The binder covers a largely helical surface near the C-terminus of a polyketide cyclase from Devosia. One face of the target's last helix makes up most of this surface, and neighbouring loops form its edge. All structures and binding outcomes here come from computational prediction, and none has been measured experimentally.

Target sequence: MLEPHAIETYIDKPVTEVYRFLASPWNYPRWAAINAATFRQIGPLEWAGDTEFGPRIVRFSPPNGEGILDHAVYKAGEEPVMMPLRVTVDGNRTLVTFVFYRRPGMDDEQLASALEWIRTDFTALKSLLEV

Starting design, a minibinder of 93 residues: MEDRRSRYSRSKQIEILEDVFTLMERLAKKFSKRYNSPKNEDELKKIEAIFMFRFDRLFDILRRVFSDDEEFQEIVDELIEAVERFLDRLFSR

Here is the predicted structure of the unmutated complex.
Amino acid sequence: MLEPHAIETYIDKPVTEVYRFLASPWNYPRWAAINAATFRQIGPLEWAGDTEFGPRIVRFSPPNGEGILDHAVYKAGEEPVMMPLRVTVDGNRTLVTFVFYRRPGMDDEQLASALEWIRTDFTALKSLLEV
Amino acid sequence: MEDRRSRYSRSKQIEILEDVFTLMERLAKKFSKRYNSPKNEDELKKIEAIFMFRFDRLFDILRRVFSDDEEFQEIVDELIEAVERFLDRLFSR
Repeated sequence: MLEPHAIETYIDKPVTEVYRFLASPWNYPRWAAINAATFRQIGPLEWAGDTEFGPRIVRFSPPNGEGILDHAVYKAGEEPVMMPLRVTVDGNRTLVTFVFYRRPGMDDEQLASALEWIRTDFTALKSLLEV
Repeated sequence: MEDRRSRYSRSKQIEILEDVFTLMERLAKKFSKRYNSPKNEDELKKIEAIFMFRFDRLFDILRRVFSDDEEFQEIVDELIEAVERFLDRLFSR
């Protein structure tokens, strides 16, 4: 079993608004580290775009009523690993939880870098939604 | 009263600013450590490009959060420019 690392943030908006924003792949480049000008749909749930580490595919979860926003970011030809992204009610606000799994061979510095990247994504997300 | 002033409350601006500065501090520490470790000039250039891309994302957040606040707009712009020049000079060599 891969080692899990949960990252959380609270967004001062209703869960339905946060889910609607995150469930649209068109919004993904606004808060995630992918070049918006290159981001395009290539399949029913698959989008492609350029990152600082080269081209990647993003596979999204289908629309649902359960707050499930799991997605994978992977190179073409790799097996996608869906990592949990969930939104849940927390009173009048939304708890956003992402679980990152340490991959085999990933050292502590690489893990810390990935977690920092996720925290940057969450800060961007807060700045977009808490208007 | 005015919808224009409700884009961000002052407390939301401060909260996000604190998050961004925490992330900038952590990123600067990682850059300094990685800058001292590269094996060659090509690796150094890649490290610099990655960190500049990451700082640019943080700068974009600052620009968004303060874009409609005239009191801080000029100061935020000056801060971003100063940080960019600082990183260019101290971590690009």

The starting design meets the target with its first two helices. Binder helix 1 runs past target E116, R119, K126 and E130, while helix 2 lies against target W117, T120, A124 and the loop residues A33, E52 and F53. Every substitution is in the binder, and each trial is compared with the parent sequence, the best design up to that point.

## Trial 1: D19L/R26N/R64I

D19L/R26N/R64I is predicted to be strongly deleterious. In the parent sequence, binder D19 grazes target T123 and K126, and binder R26 rests against target E116, near the like charge of R119. Binder R64, on helix 2, hydrogen bonds to target S127 and packs against S127 and L128. Isoleucine cannot make that bond, which may contribute, but the variant has no reliable pose and the three effects cannot be separated. It is discarded.

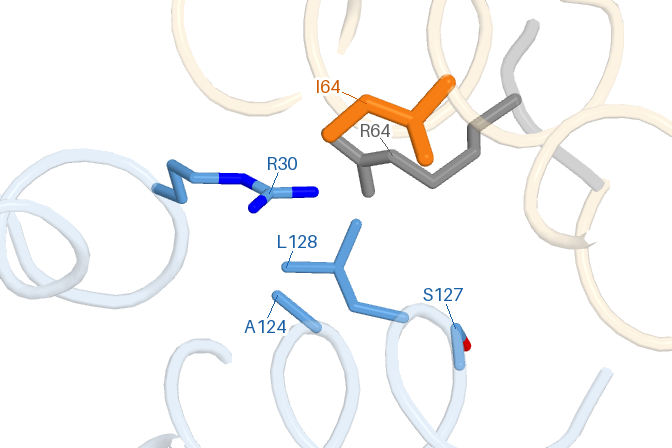
R64I near target R30, A124, S127 and L128, with the old side chain in gray, the new one in orange and target residues in blue. In every panel, a dashed line is a polar contact in that particular model; some don't hold up in repeat predictions, and the text doesn't count them.

## Trial 2: K12D/R34Y/R54I

With K12D/R34Y/R54I, the modelled interaction gets much weaker, and the variant is dropped. Binder K12 normally forms salt bridges with target D12 and E130, so an aspartate would put negative charge beside an acidic patch. Binder R54 pairs with target E52, hydrogen bonds to S113 and lies against W117, whereas binder R34 has no persistent contact. Charge repulsion is a plausible cause, though the model cannot place this variant well enough to show it.

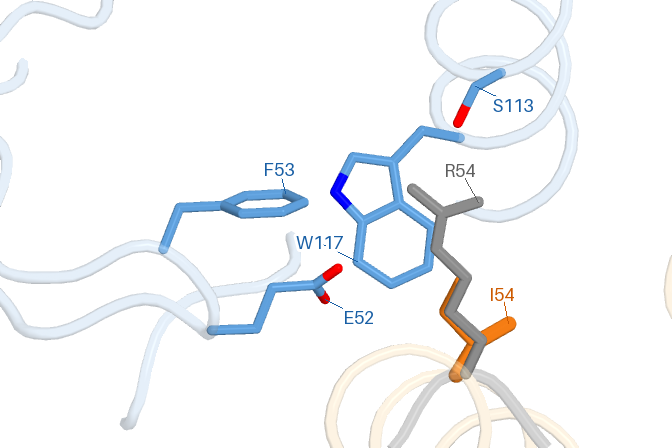
R54I with target E52, F53, S113 and W117, the variant overlaid on the earlier design's pose.

## Trial 3: V20A/R26E

V20A/R26E is predicted to be neutral. Shortening binder V20 removes a marginal contact with target T123. At binder position 26, glutamate gives up the packing against target E116 and forms a salt bridge with target R119. Since this position faces both an acid and a base, either charge may find a partner while sitting near a like charge. The parent sequence is retained.

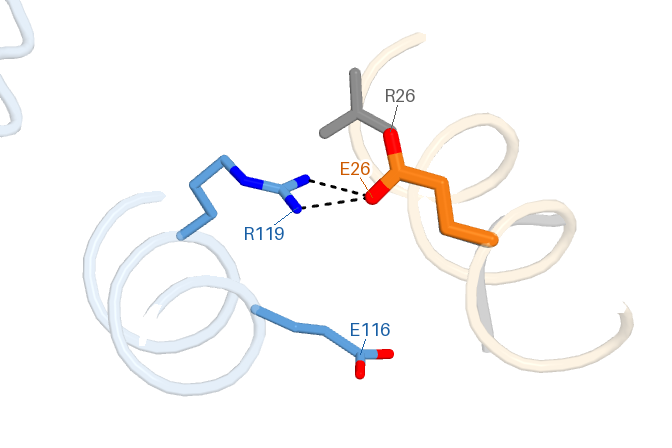
R26E beside target E116 and R119.

## Trial 4: K12R/I16H

The modelled interaction gets far weaker with K12R/I16H, which is not kept. The parent's K12 pairs with target D12 and E130, and its I16 packs against target S127. Arginine preserves the positive charge, so suspicion falls more naturally on histidine, a polar ring replacing an aliphatic side chain. This remains an inference, because the substitutions come together and yield no dependable pose.

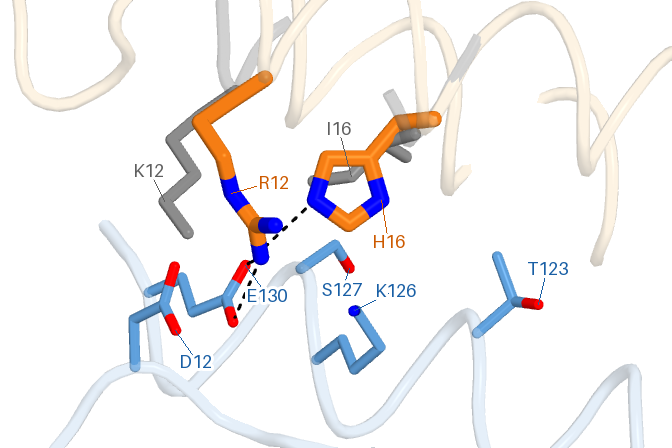
K12R and I16H with target D12, T123, K126, S127 and E130.

## Trial 5: R54Q

R54Q is predicted to be beneficial. Binder position 54 loses its salt bridge to target E52 and its hydrogen bond to S113, but glutamine still packs against target W117 and now hydrogen bonds to T120. Nearby, binder I50 gains contact with target W117 and binder L58 with T120, while binder R57 comes off W117.

The shorter, uncharged side chain probably lets helix 2 settle more snugly on the target helix, which would outweigh a salt bridge at the edge of the site. This variant becomes the parent sequence.

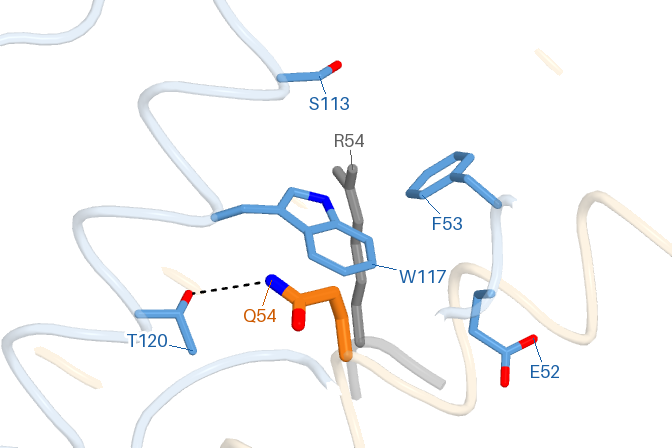
R54Q among target E52, F53, S113, W117 and T120.

## Trial 6: S9R/K30F

S9R/K30F makes the modelled interaction stronger, and both substitutions are carried forward. In the current parent, binder K30 hydrogen bonds to and packs against target S113. Phenylalanine gives up the bond and lies across target E109 and S113, where its flat ring can cover the nonpolar parts of these side chains.

Binder position 9 makes no stable contact as either serine or arginine, so F30 is the likelier source of the gain. Contacts near position 9 do shift, however: binder Y8 leaves target S127, E130 and V131 to hydrogen bond with target D12, against which binder K12 also packs.

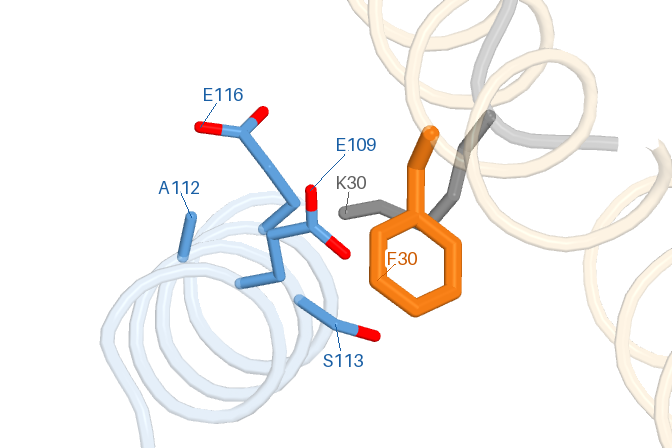
K30F with target E109, A112, S113 and E116.

## Trial 7: L23Q/R34A/S37K

The combination L23Q/R34A/S37K is predicted to be beneficial and becomes the parent sequence. Binder L23 packs against target R119, T120 and T123. Glutamine keeps the packing on R119 and T120 and adds hydrogen bonds to T120 and to both the side chain and backbone of target E116. An amide, which can donate and accept hydrogen bonds, appears well suited to this polar stretch.

At the end of helix 1, binder A34 packs against target E109, which R34 only brushed, and K37 in the following loop just reaches the same residue. Binder K39 gains a salt bridge to target E109, while binder R26 and R64 gain packing on target R119 and S127, respectively. The improvement belongs to the three substitutions as a group.

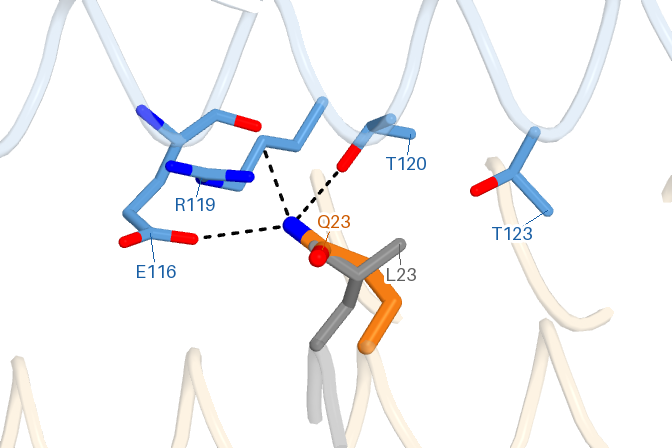
L23Q with target E116, R119, T120 and T123.

## Trial 8: K33R

K33R leaves the modelled interaction essentially unchanged. Neither lysine nor arginine at this helix 1 position holds a contact with the target, and the charge is conserved. Binder R64 loses its packing against target S127 with no evident cost. The parent keeps K33.

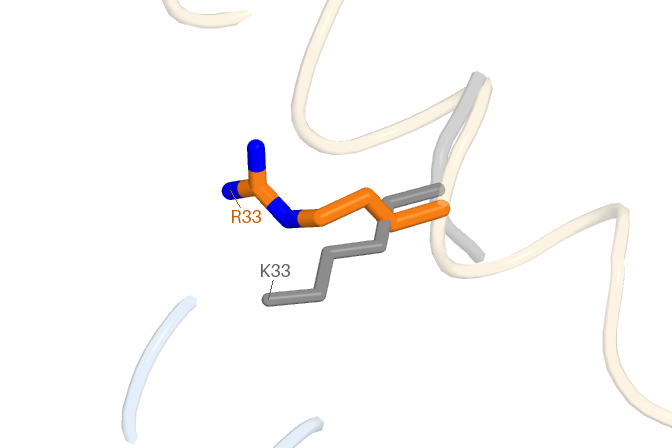
K33R, with no target residue close enough to be drawn.

## Trial 9: Y8F/I16K/Q23E

Y8F/I16K/Q23E is predicted to be severely deleterious and is set aside. No reliable pose emerges, so any explanation rests on the parent's contacts. Binder Y8 only skims target D12. Binder I16 packs against target K126 and S127, where lysine would bring like charges together. Glutamate at binder position 23 would lose the amide's ability to donate hydrogen bonds and would face the negative charge of target E116. Either mismatch could account for the loss.

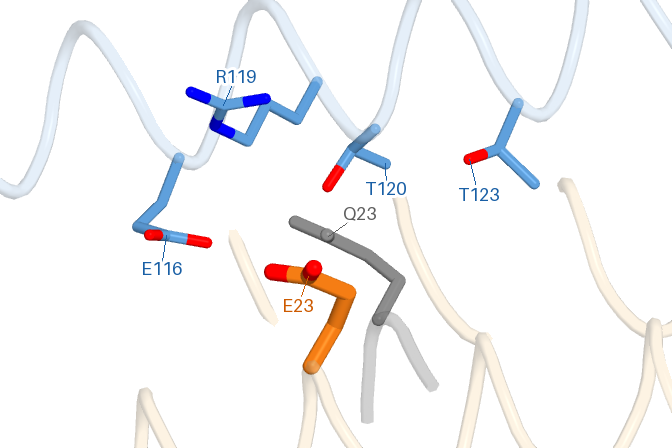
Q23E with target E116, R119, T120 and T123.

## Trial 10: R9L/R57L/R64F

Under R9L/R57L/R64F the modelled interaction gets much weaker. In the parent, binder R57 hydrogen bonds to the backbone of target W31, forms a salt bridge with D121 and packs against A33 and T120. Binder R64 hydrogen bonds to target S127, and binder R9 lightly touches target V131.

The variant adopts a different pose, with binder L57 against target R20, A23 and S24, and with L9 and F64 making no lasting contact. The polar bonds of the helix 2 arginines may help fix the binder's position, and hydrophobic side chains cannot reproduce them. The parent sequence stands.

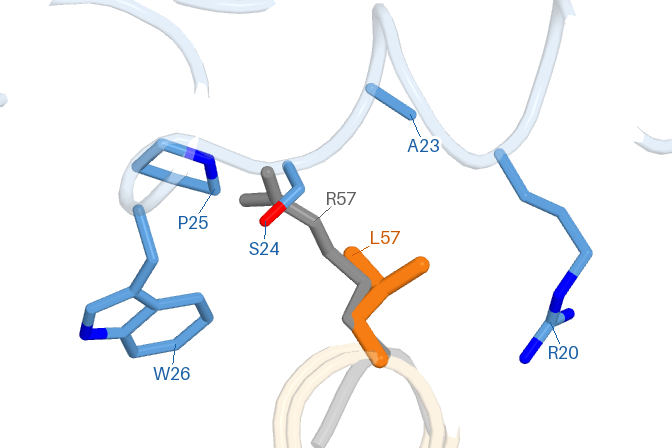
R57L with target R20, A23, S24, P25 and W26, the old binder overlaid on the new pose.

## Trial 11: V20A

On its own, V20A is predicted to be neutral. Valine and alanine at binder position 20 both make only glancing contact with target T123. In agreement with trial 3, the extra methyl groups of valine seem to add little. The parent keeps V20.

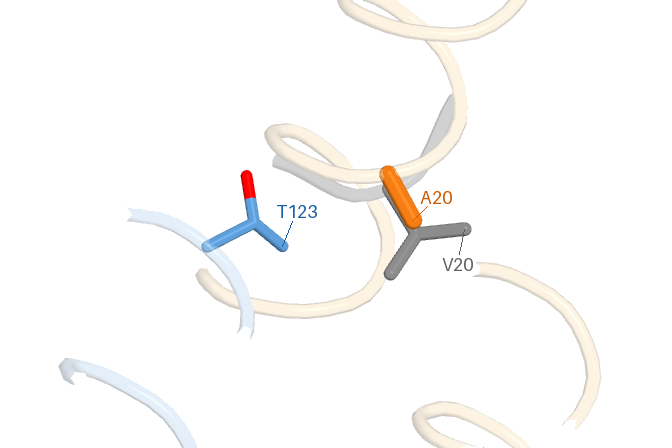
V20A beside target T123.

## Trial 12: K12E/K37R/R57Y

K12E/K37R/R57Y greatly weakens the modelled interaction and is not adopted. The pose changes, and binder Y57 lies against target S24, W26 and N27, hydrogen bonding to N27, in place of arginine's bonds to W31 and D121. Binder position 12 loses its salt bridge to target D12 and its packing on E130, and position 37 loses its faint contact with target E109.

Both variants that replace R57 leave the original pose, which suggests an anchoring role. Each carries other substitutions, however, and here the charge reversal at position 12 could matter as much.

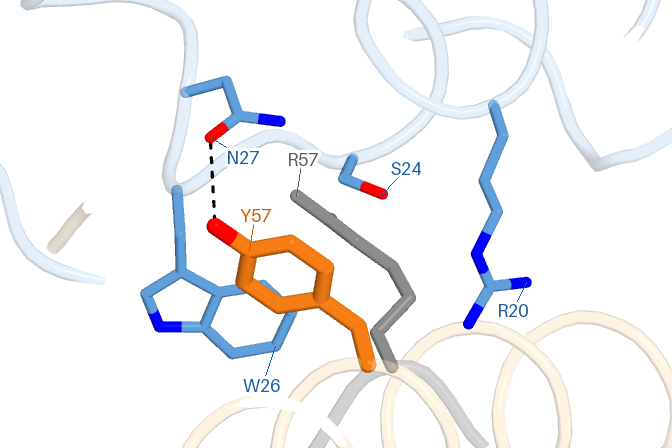
R57Y with target R20, S24, W26 and N27, the old binder overlaid on the new pose.

## Trial 13: K46E/V65A/I75A

K46E/V65A/I75A is predicted to be deleterious, and the parent sequence is unchanged. Binder V65 packs against target V131, whereas alanine only grazes V131 and S127. Binder positions 46, in helix 2, and 75, in helix 3, have no sustained target contact before or after.

Along helix 1, binder Y8, Q13 and D19 gain packing on target D12, V131 and T123, respectively. However, D19 loses a salt bridge to target K126, and binder Q23 loses its hydrogen bonds to target E116. The smaller side chain at position 65 may loosen the fit, though indirect effects on the binder's fold are also possible.

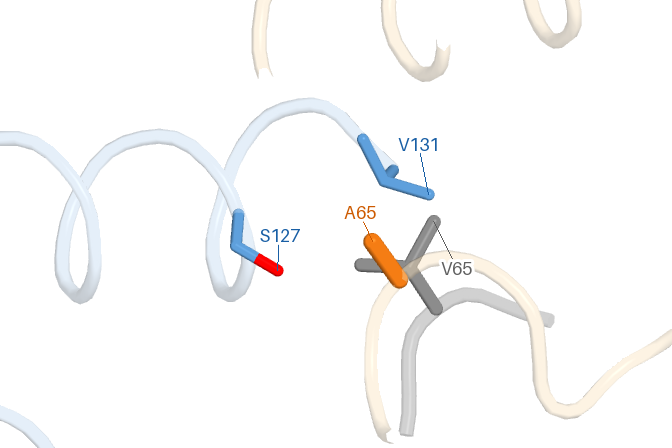
V65A with target S127 and V131.

## Trial 14: M52R

The modelled interaction is about the same with M52R. Although binder position 52 lies in helix 2, neither side chain engages the target, so the added charge presumably finds nothing to attract or repel. The substitution is not kept.

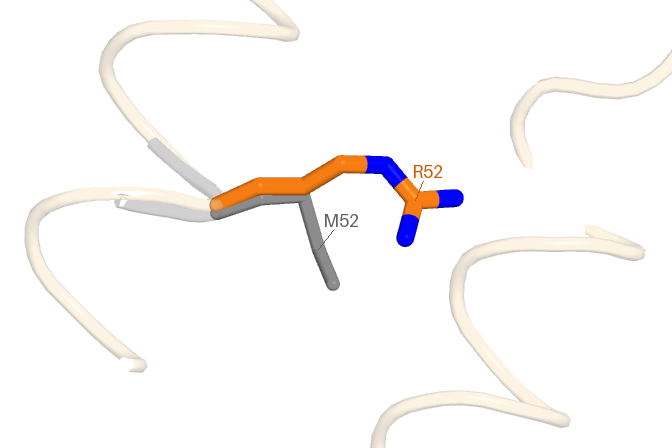
M52R, with no target residue near enough to be drawn.

## Trial 15: R9K

R9K is predicted to be neutral. Lysine loses the fleeting contact between binder R9 and target V131, which suggests that this contact contributes little. R9 stays in the parent sequence.

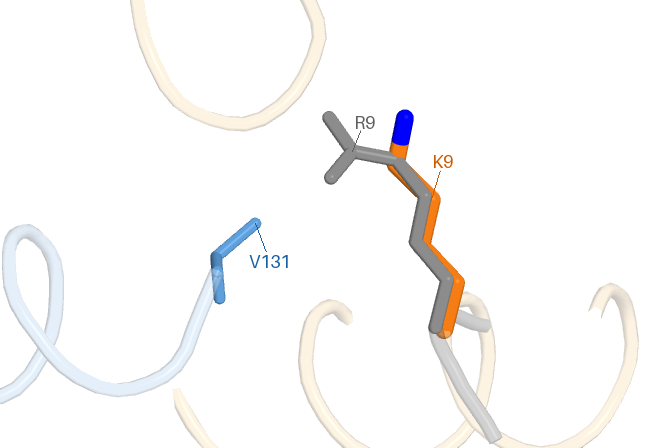
R9K near target V131.

## Trial 16: R26G/I50V

With R26G/I50V, the modelled interaction gets weaker. Binder R26 packs against target E116 and R119 and forms a salt bridge with E116, all of which glycine loses. Valine at binder position 50 preserves the packing on target F53 and W117. Binder Q23 shifts its hydrogen bonding from target E116 toward T123 and the backbone of T120. Binder I16 gains contact with target T123, and binder D19 loses its salt bridge to target K126.

Since glutamate is tolerated at position 26 in trial 3, the cost may come from losing the side chain altogether and from glycine's poor helix propensity. A contribution from I50V cannot be excluded. The variant is discarded.

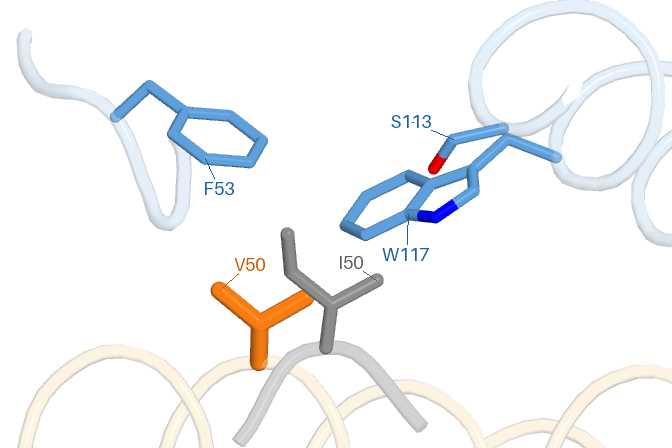
I50V with target F53, S113 and W117.

## Final design

The best design is that of trial 7, which carries S9R/L23Q/K30F/R34A/S37K/R54Q. Its interface is modelled with confidence, and its predicted binding is far stronger than that of the starting design.

Final sequence: MEDRRSRYRRSKQIEILEDVFTQMERLAKFFSKAYNKPKNEDELKKIEAIFMFQFDRLFDILRRVFSDDEEFQEIVDELIEAVERFLDRLFSR

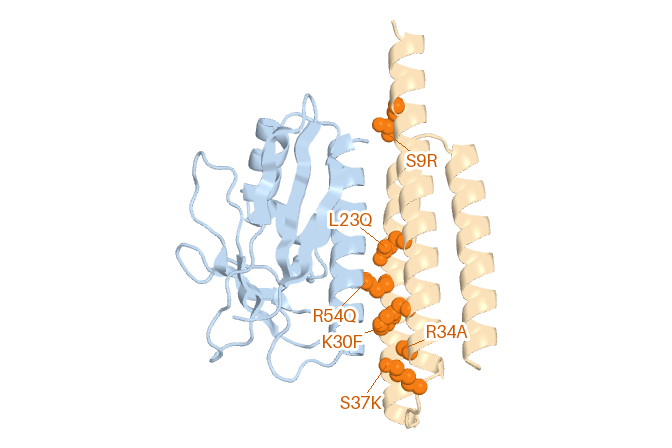
The whole final complex, with the target in pale blue, the binder in pale orange and the side chains that differ from the start as orange spheres.

## What the target wants from a binder

The predictions favor close packing around target W117 and T120, supplied by binder I50, F53, Q54 and L58. Glutamine in place of arginine at position 54 is the only gain traced to a single substitution. Further along helix 2, they favor keeping R57 to bridge target W31 and D121, R64 to hydrogen bond with target S127, and aliphatic side chains at positions 61 and 65 against target T123, A124 and V131.

On helix 1, the favored pattern is lysine at position 12 facing target D12 and E130, an aliphatic residue at 16, aspartate at 19 beside target K126, and a neutral amide at 23 between target E116 and T120. Position 26 appears to accept either charge. An aromatic ring at 30, a small residue at 34 and lysine at 39 in the loop suit the region around target E109. These preferences rest on grouped substitutions and modelled contacts, so they are less certain.

The predictions argue against acidic residues at binder positions 12 and 23, polar or basic residues at 16, hydrophobic replacements for R57 and R64, glycine at 26 and alanine at 65, although each is tested only alongside other changes. The single substitutions R9K, V20A, K33R and M52R, all at positions with little or no target contact, make no appreciable difference to predicted binding.